Client: What is the target, and where does the antibody sit on it?

Consultant: It is a HicA family toxin from a Bacteroidales addiction module. The antibody Fv is modelled against a helix, neighbouring strands and two loops. Nothing here is measured in a lab: the structures are predicted, and each effect is judged by computation.

Client: The target sequence is: MKVLKVKVVMTILEANGWIHVRTRGDHWIYRKEGEARPIPVPGNPNDDLAIGTLKSIFRQAGITDEDLKNY

The starting design is: VH: EVKLEESGGGLVQAGGSMKLSCVASGFTFSDHGMNWVRQSPEKGLEWVAEIRSKSMSYATHYAESVKGRFSISRDDSRSTVYLQMNNLRAEDTGIYYCTRNLDYPGDLREYWGQGTSVTVSS VL: DIVLTQSPASLAVSPGQRATISCRPSESLLVANRNFLNWFQQKPGQPPKLLIYAASKLASGVPARFTGSGSGTDFSLNIHPMEEDDIAMYFCQQSLSSRRTFGGGTKLEIK

Backbone model:
């Protein structure tokens, strides 16, 4: 898995039905209908996200390697 | 009511040091990143530094013009953010604002203090 | 750093007419249908105050005569009808990067 910019992660989340519902200084908060927990995405859109953070976000979002093929 | 109050500005000689403070109230301080922004007639508005929340491990970021000379820090128990300014230069002269990042779409206002004036004499 | 080219530097508008201020970033501010471009108003002796966020959305308490528009690398702030209370400096700001930058400002006056 490659390092991705925050803006790419935002695009992937929205393509998978996650909606940005608020921003609190440090974090973009995403929610999806039917999902109990929000997903916080740290940083500004042009920042790189570490691989560990990416894996955590995608796991929480239910986003698979197949979903990530085109990114 | 959200309130940000800066203090610690004044006159300082070039090469000197100064520490600014900003006391926050009216929100959960530990959940938010904080910034310093300065303003001068020559350069207009210039972002200076950011310190992120506790959940982001207090990560810091600096404008290239101040990196290595300025240090941002915070004390969540006092709801206070600081800016330690070392090796000051004439171009550091300006009004320094403490700001809290925009919350969207909940709290739609970016909050700025009234500012504290810093004058660096040569 | 992202450079925001703001024009004009100064603008005088008759009451009731339209004021238009331009902001052109050095790179696109559009991500996932959001534009990371904000507009601020600064009256003499006051800190900047947020007017518009996400290019076109009004901040709390801002009158509807303020309109933000544009996308990507070309943004505008419109004030119509112009009122005396709108005499101020206006700045655009990008928040796409943690290293935020501001436009150079536009001084708006009554003609």

How do we refer to their residues?

Consultant: H: and L: mark the antibody's heavy and light chains, and target residues have no prefix. Numbering is sequential along each chain. Each variant is built on the working design, the best one so far.

Client: L:Val31 rests against Lys7, and L:Arg100 grazes Asn44. How would you characterise the impact of L:p.Val31Ile/L:p.Arg100Phe on the bound state?

Consultant: It is predicted to be destabilised, so the starting design stays. No reliable pose emerges to show whether extra bulk or lost charge is responsible.

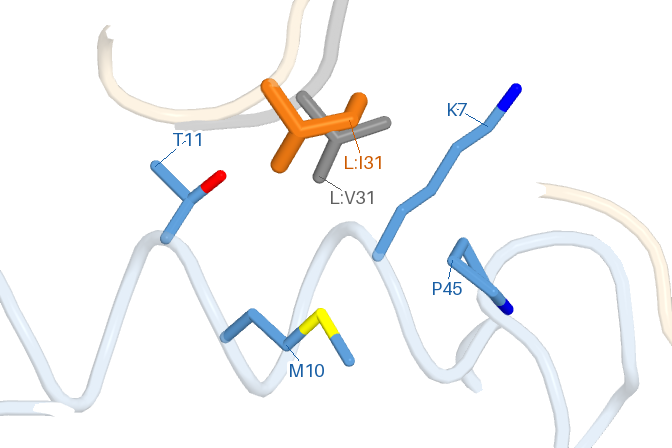
L:p.Val31Ile is overlaid on the earlier pose near Lys7, Met10 and Pro45, with the old side chain gray, the new one orange and target residues blue. Here and below, any dashes link polar atoms that lie close in one sampled model; only those that persist from model to model count as bonds in the text.

Client: L:Glu27 only brushes Asn46. Is L:p.Glu27Phe likely to hurt the interaction?

Consultant: Yes, it is predicted to, and it is dropped. The variant cannot be placed with confidence, and so faint an original contact does not explain the loss.

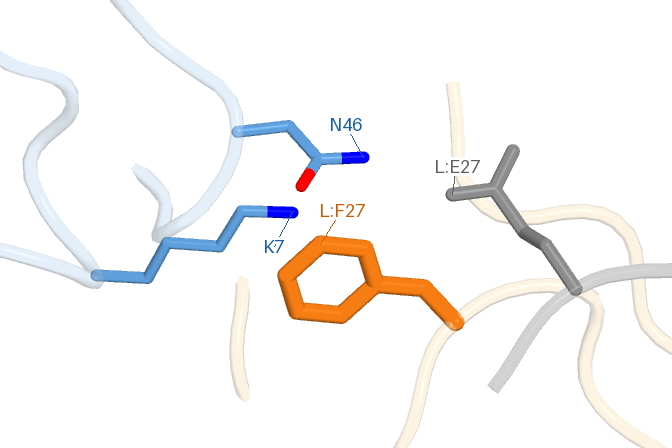
L:p.Glu27Phe is overlaid on the earlier pose near Lys7 and Asn46.

Client: L:Leu96 lies against Pro45 and Asn46, with a backbone-to-backbone hydrogen bond to the latter. Would L:p.Leu96Tyr hurt how the binder sticks?

Consultant: No, it is predicted to help, and it enters the working design. Tyrosine keeps those contacts and also touches and hydrogen-bonds to Lys7, while L:Val31 gains contact with Pro45. A snugger fit around Pro45 may matter as much as the new bond.

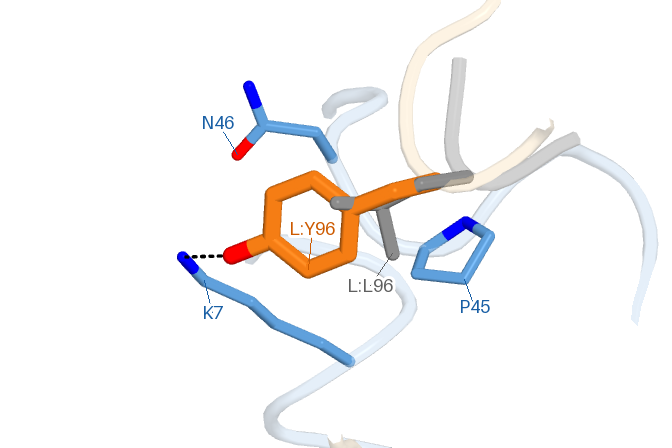
L:p.Leu96Tyr is shown with Lys7, Pro45 and Asn46.

Client: H:His32 leans on Gly25. Will the target be bound less tightly after H:p.His32Ser?

Consultant: No, about equally tightly in the prediction, so histidine stays. Serine hardly reaches the target and H:Met56 loses His27, but H:Asp31, H:Arg52 and H:Asn101 gain polar contacts with Asp26, which may compensate.

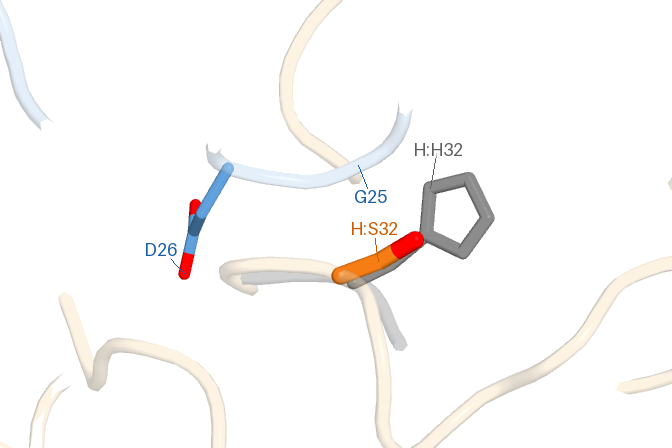
H:p.His32Ser is shown with Gly25 and Asp26.

Client: L:Ser98 hydrogen-bonds to Asp47, and L:Arg100 skims Asn44. Does L:p.Ser98Leu/L:p.Arg100Lys raise, lower or preserve binding?

Consultant: It lowers predicted binding sharply and is discarded. There is no dependable pose. Leucine's side chain cannot hydrogen-bond to Asp47, a plausible cost, but the lysine could also contribute.

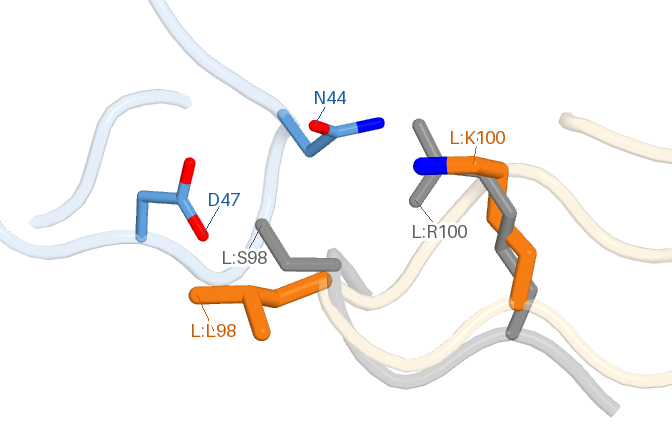
L:p.Ser98Leu/L:p.Arg100Lys is shown with Asn44 and Asp47.

Client: L:Asn33 has no lasting target contact, while L:Tyr96 engages Lys7, Pro45 and Asn46. Up, down or flat: where does L:p.Asn33Leu/L:p.Tyr96Arg take binding?

Consultant: Far down, by prediction, so neither is kept. The pose is uncertain. Arginine would bring positive charge near Lys7 and might be repelled, though its effect cannot be separated from the leucine's.

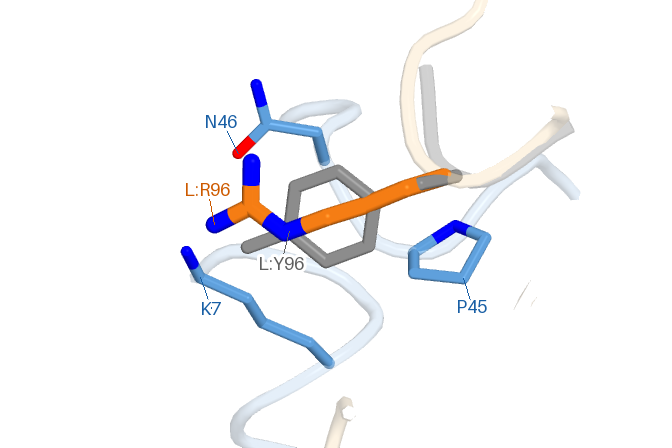
L:p.Tyr96Arg is overlaid on the earlier pose near Lys7, Pro45 and Asn46.

Client: H:Tyr104 rests on His20 and pairs backbones with Thr23; H:Gly106 makes no consistent contact. What does H:p.Tyr104Trp/H:p.Gly106Pro do to the bound state?

Consultant: The modelled bound state is stabilised, and both replacements join the working design. Tryptophan keeps those contacts and adds packing against Thr23 and Trp28. Asp26 gains heavy-chain contacts, while some packing elsewhere on Arg22, His27 and Trp28 is lost. The larger ring may cover the strands better, and proline, still without a steady contact, may stiffen the loop. Neither can be credited alone.

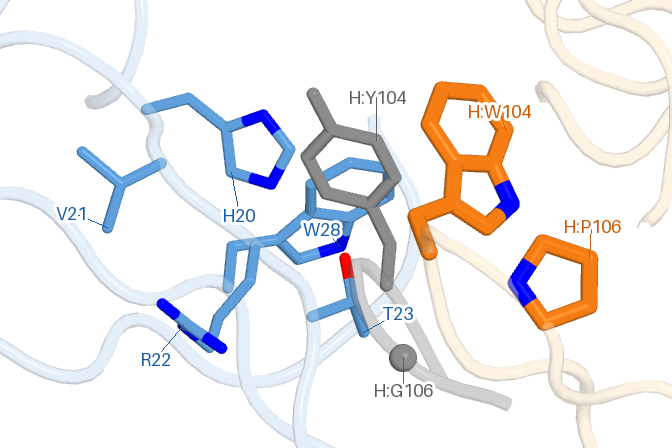
H:p.Tyr104Trp/H:p.Gly106Pro is shown with His20, Arg22, Thr23 and Trp28.

Client: H:Asp103 lightly touches Thr23, Arg24 and Gly25, and H:Trp104 covers His20, Thr23 and Trp28. Is H:p.Asp103Glu/H:p.Trp104Tyr likely to hurt the interaction?

Consultant: No, it is expected to stay about the same, and the working design stands. Glutamate hydrogen-bonds to the Gly25 backbone, and tyrosine lies against Thr23 and Trp28. Either aromatic ring may serve here, unless glutamate is masking a loss.

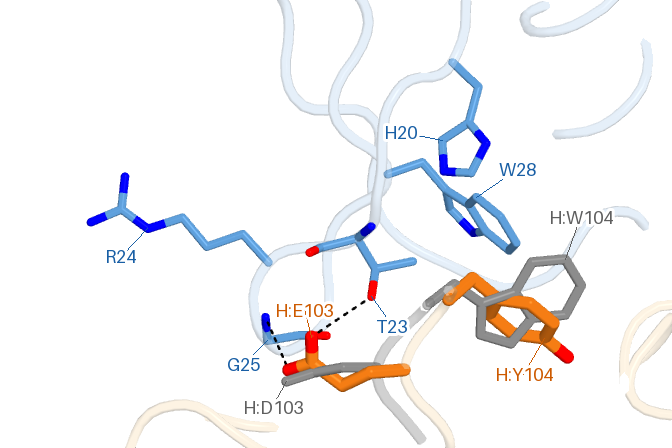
H:p.Asp103Glu/H:p.Trp104Tyr is shown with His20, Thr23, Gly25 and Trp28.

Client: L:Ser95 hydrogen-bonds to Asn44 through its own backbone. Would L:p.Ser95Thr hurt how the binder sticks?

Consultant: No real effect is predicted, so serine stays. The bond persists, probably because it does not use the side chain.

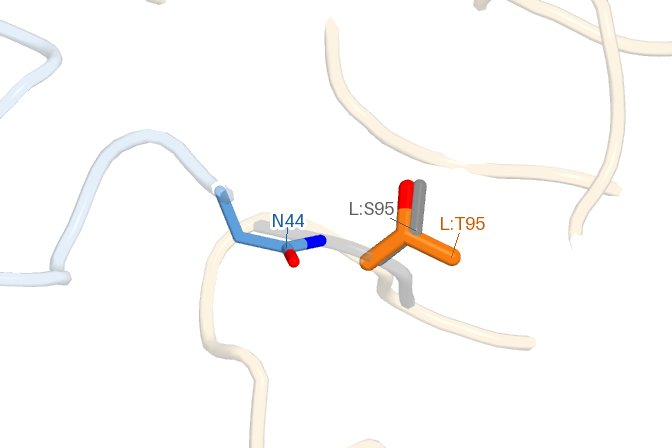
L:p.Ser95Thr is shown with Asn44.

Client: H:Pro105 just grazes Arg22, and L:Ser95 has that bond to Asn44. Will the target be bound less tightly after H:p.Pro105Thr/L:p.Ser95Thr?

Consultant: Yes, less tightly in the model, and the pair is set aside. H:Thr105 only brushes Arg22 and Thr23, and the Asn44 bond survives, so contacts explain little. Since L:p.Ser95Thr alone is neutral, suspicion falls on losing the proline, whose ring may hold the loop in shape.

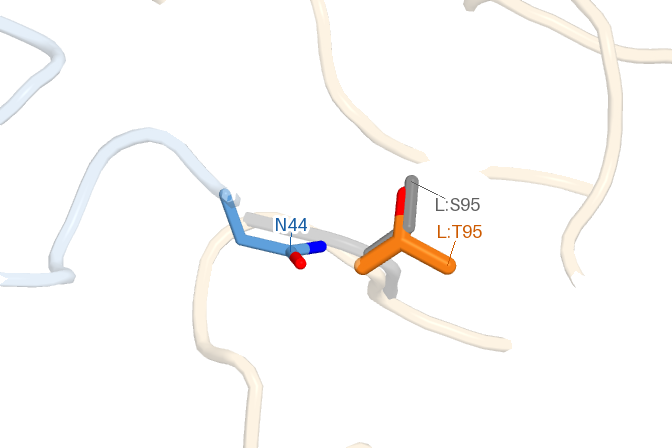
L:p.Ser95Thr, one replacement of this pair, is shown with Asn44.

Client: H:Met56 sits against Asp26 and Pro42. Does H:p.Met56Asp raise, lower or preserve binding?

Consultant: It raises predicted binding and is carried forward. Aspartate trades that packing for a hydrogen bond to His27. H:Arg52 loses its salt bridges to Asp26 and Asp47 but bonds to the Asp26 backbone, and H:Asp103 ends up near the like-charged Asp26. A short hydrogen-bond acceptor may suit His27 well enough to outweigh those costs.

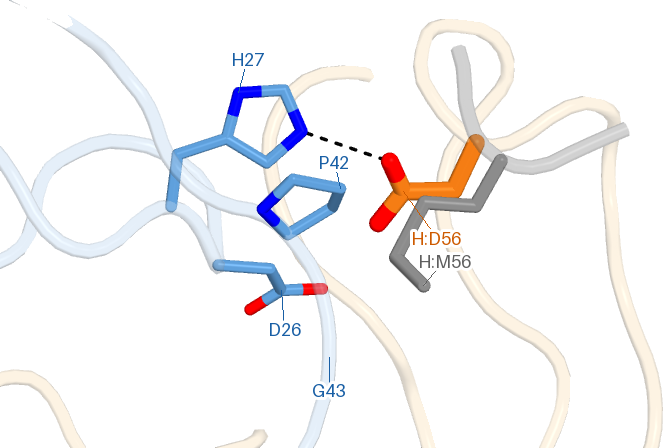
H:p.Met56Asp is shown with Asp26, His27, Pro42 and Gly43.

Client: H:Arg52 now hydrogen-bonds to both Asn44 and the Asp26 backbone. Is binding up, down or flat with H:p.Arg52Tyr?

Consultant: Down, as computed, so arginine stays. Tyrosine keeps only the Asn44 bond. Arginine, with several hydrogen-bond donors, probably bridges the two target loops better than one hydroxyl can.

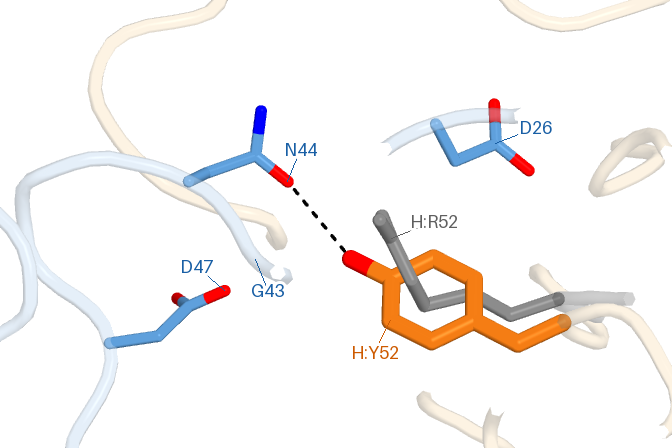
H:p.Arg52Tyr is shown with Asp26, Gly43, Asn44 and Asp47.

Client: H:Trp104 covers Thr23 and Trp28 and bonds to Thr23 through its backbone; L:Ser97 skirts Asn44, Asn46 and Asp47. How does H:p.Trp104Thr/L:p.Ser97Tyr affect the bound state?

Consultant: It is predicted to be greatly destabilised, and both are dropped. Threonine hydrogen-bonds to Thr23 and Arg24 but loses the ring's packing. L:Tyr97 meets Asn46, and H:Arg52 lets go of Asp26. Added polar bonds seem a poor substitute for aromatic cover over Trp28, although the bulky tyrosine may share the blame.

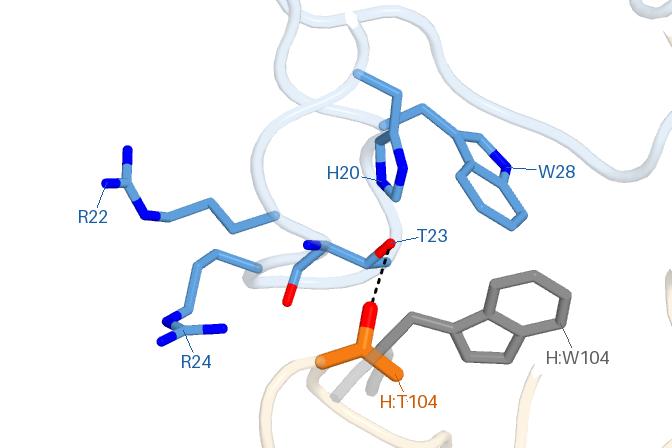
H:p.Trp104Thr is shown with His20, Thr23, Arg24 and Trp28.

Client: L:Ser98 bonds to Asp47 through both backbone and side chain. Is L:p.Ser98Asn likely to hurt the interaction?

Consultant: No, the predicted interaction is about the same, and serine is retained. Asparagine preserves those bonds and adds some packing on Asp47, suggesting that either small donor suits this carboxylate.

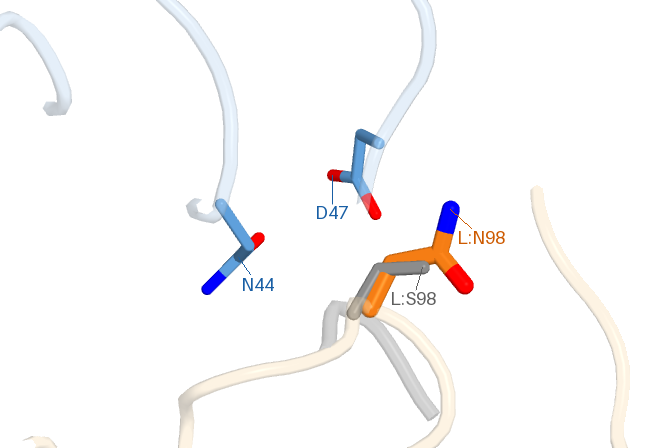
L:p.Ser98Asn is shown with Asn44 and Asp47.

Client: L:Tyr96 still hydrogen-bonds to Lys7 and lies against it, Pro45 and Asn46. Would L:p.Tyr96Ile hurt how the binder sticks?

Consultant: No, little effect is expected, and tyrosine stays. Isoleucine loses Lys7 but keeps the other packing and the backbone bond to Asn46, so the Lys7 bond looks dispensable. Contacts do not explain why isoleucine matches tyrosine when leucine falls short, though the heavy chain differs between those comparisons.

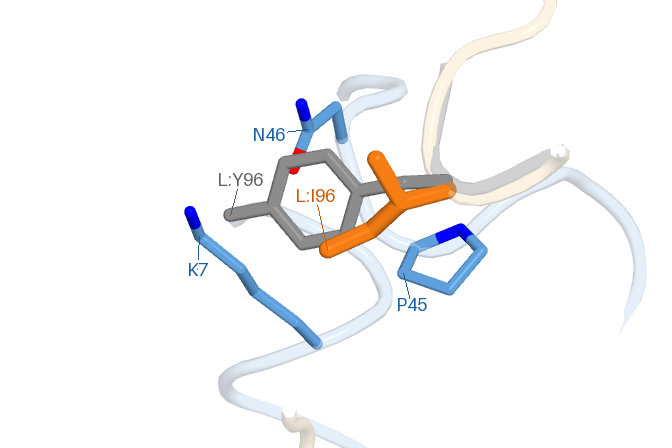
L:p.Tyr96Ile is shown with Lys7, Pro45 and Asn46.

Client: H:Asp103 hydrogen-bonds to Thr23 and sits near the negative Asp26. Up, down or flat for H:p.Asp103Thr?

Consultant: Predicted binding is flat, so it is not adopted. Threonine makes no persistent contact, and nearby heavy-chain contacts rearrange. Relief from charge repulsion may offset the lost bond.

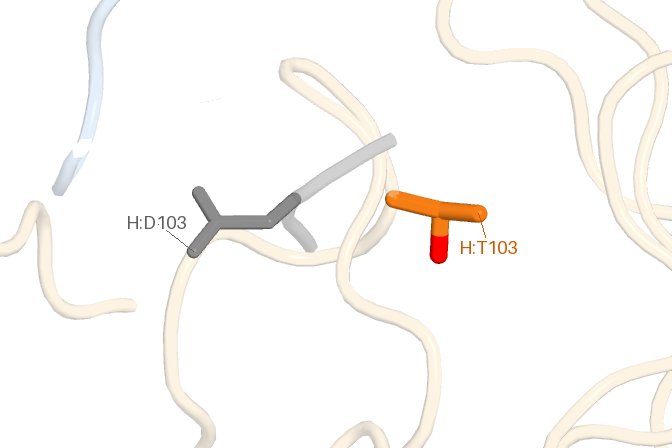
H:p.Asp103Thr is shown with the old binder overlaid on the new pose and no target residue near enough to draw.

Client: Which design comes out best overall?

Consultant: The one carrying H:p.Met56Asp/H:p.Tyr104Trp/H:p.Gly106Pro/L:p.Leu96Tyr. It is predicted to bind far better than the start, with a confidently modelled interface. Its sequence is: VH: EVKLEESGGGLVQAGGSMKLSCVASGFTFSDHGMNWVRQSPEKGLEWVAEIRSKSDSYATHYAESVKGRFSISRDDSRSTVYLQMNNLRAEDTGIYYCTRNLDWPPDLREYWGQGTSVTVSS VL: DIVLTQSPASLAVSPGQRATISCRPSESLLVANRNFLNWFQQKPGQPPKLLIYAASKLASGVPARFTGSGSGTDFSLNIHPMEEDDIAMYFCQQSYSSRRTFGGGTKLEIK

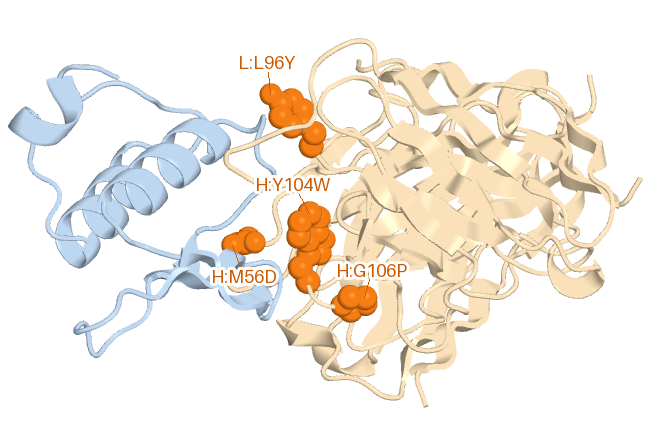
The final complex shows the target in pale blue and the binder in pale orange, with side chains that differ from the start as orange spheres.

Client: So what does this target want from a binder?

Consultant: On the heavy chain, the predictions favor an aromatic ring at H:104 over Thr23 and Trp28, followed by prolines that may steady the loop. They also favor aspartate at H:56 facing His27, and arginine at H:52 linking Asp26 and Asn44.

On the light chain, they favor tyrosine or isoleucine at L:96 against Pro45 and Asn46, and serine or asparagine at L:98 for Asp47. L:Phe36 against Met10, Trp28 and Pro45, and the salt bridge from L:Arg34 to Glu14, also support the modelled interface, though no variant tests them. H:32, H:103 and L:95 tolerate the replacements tried there alone.

The predictions argue against tyrosine at H:52 and phenylalanine at L:27. Less certainly, because the evidence comes from pairs, they discourage losing the ring at H:104 or the proline at H:105, placing positive charge at L:96 or a hydrophobic side chain at L:98, and replacing L:Arg100.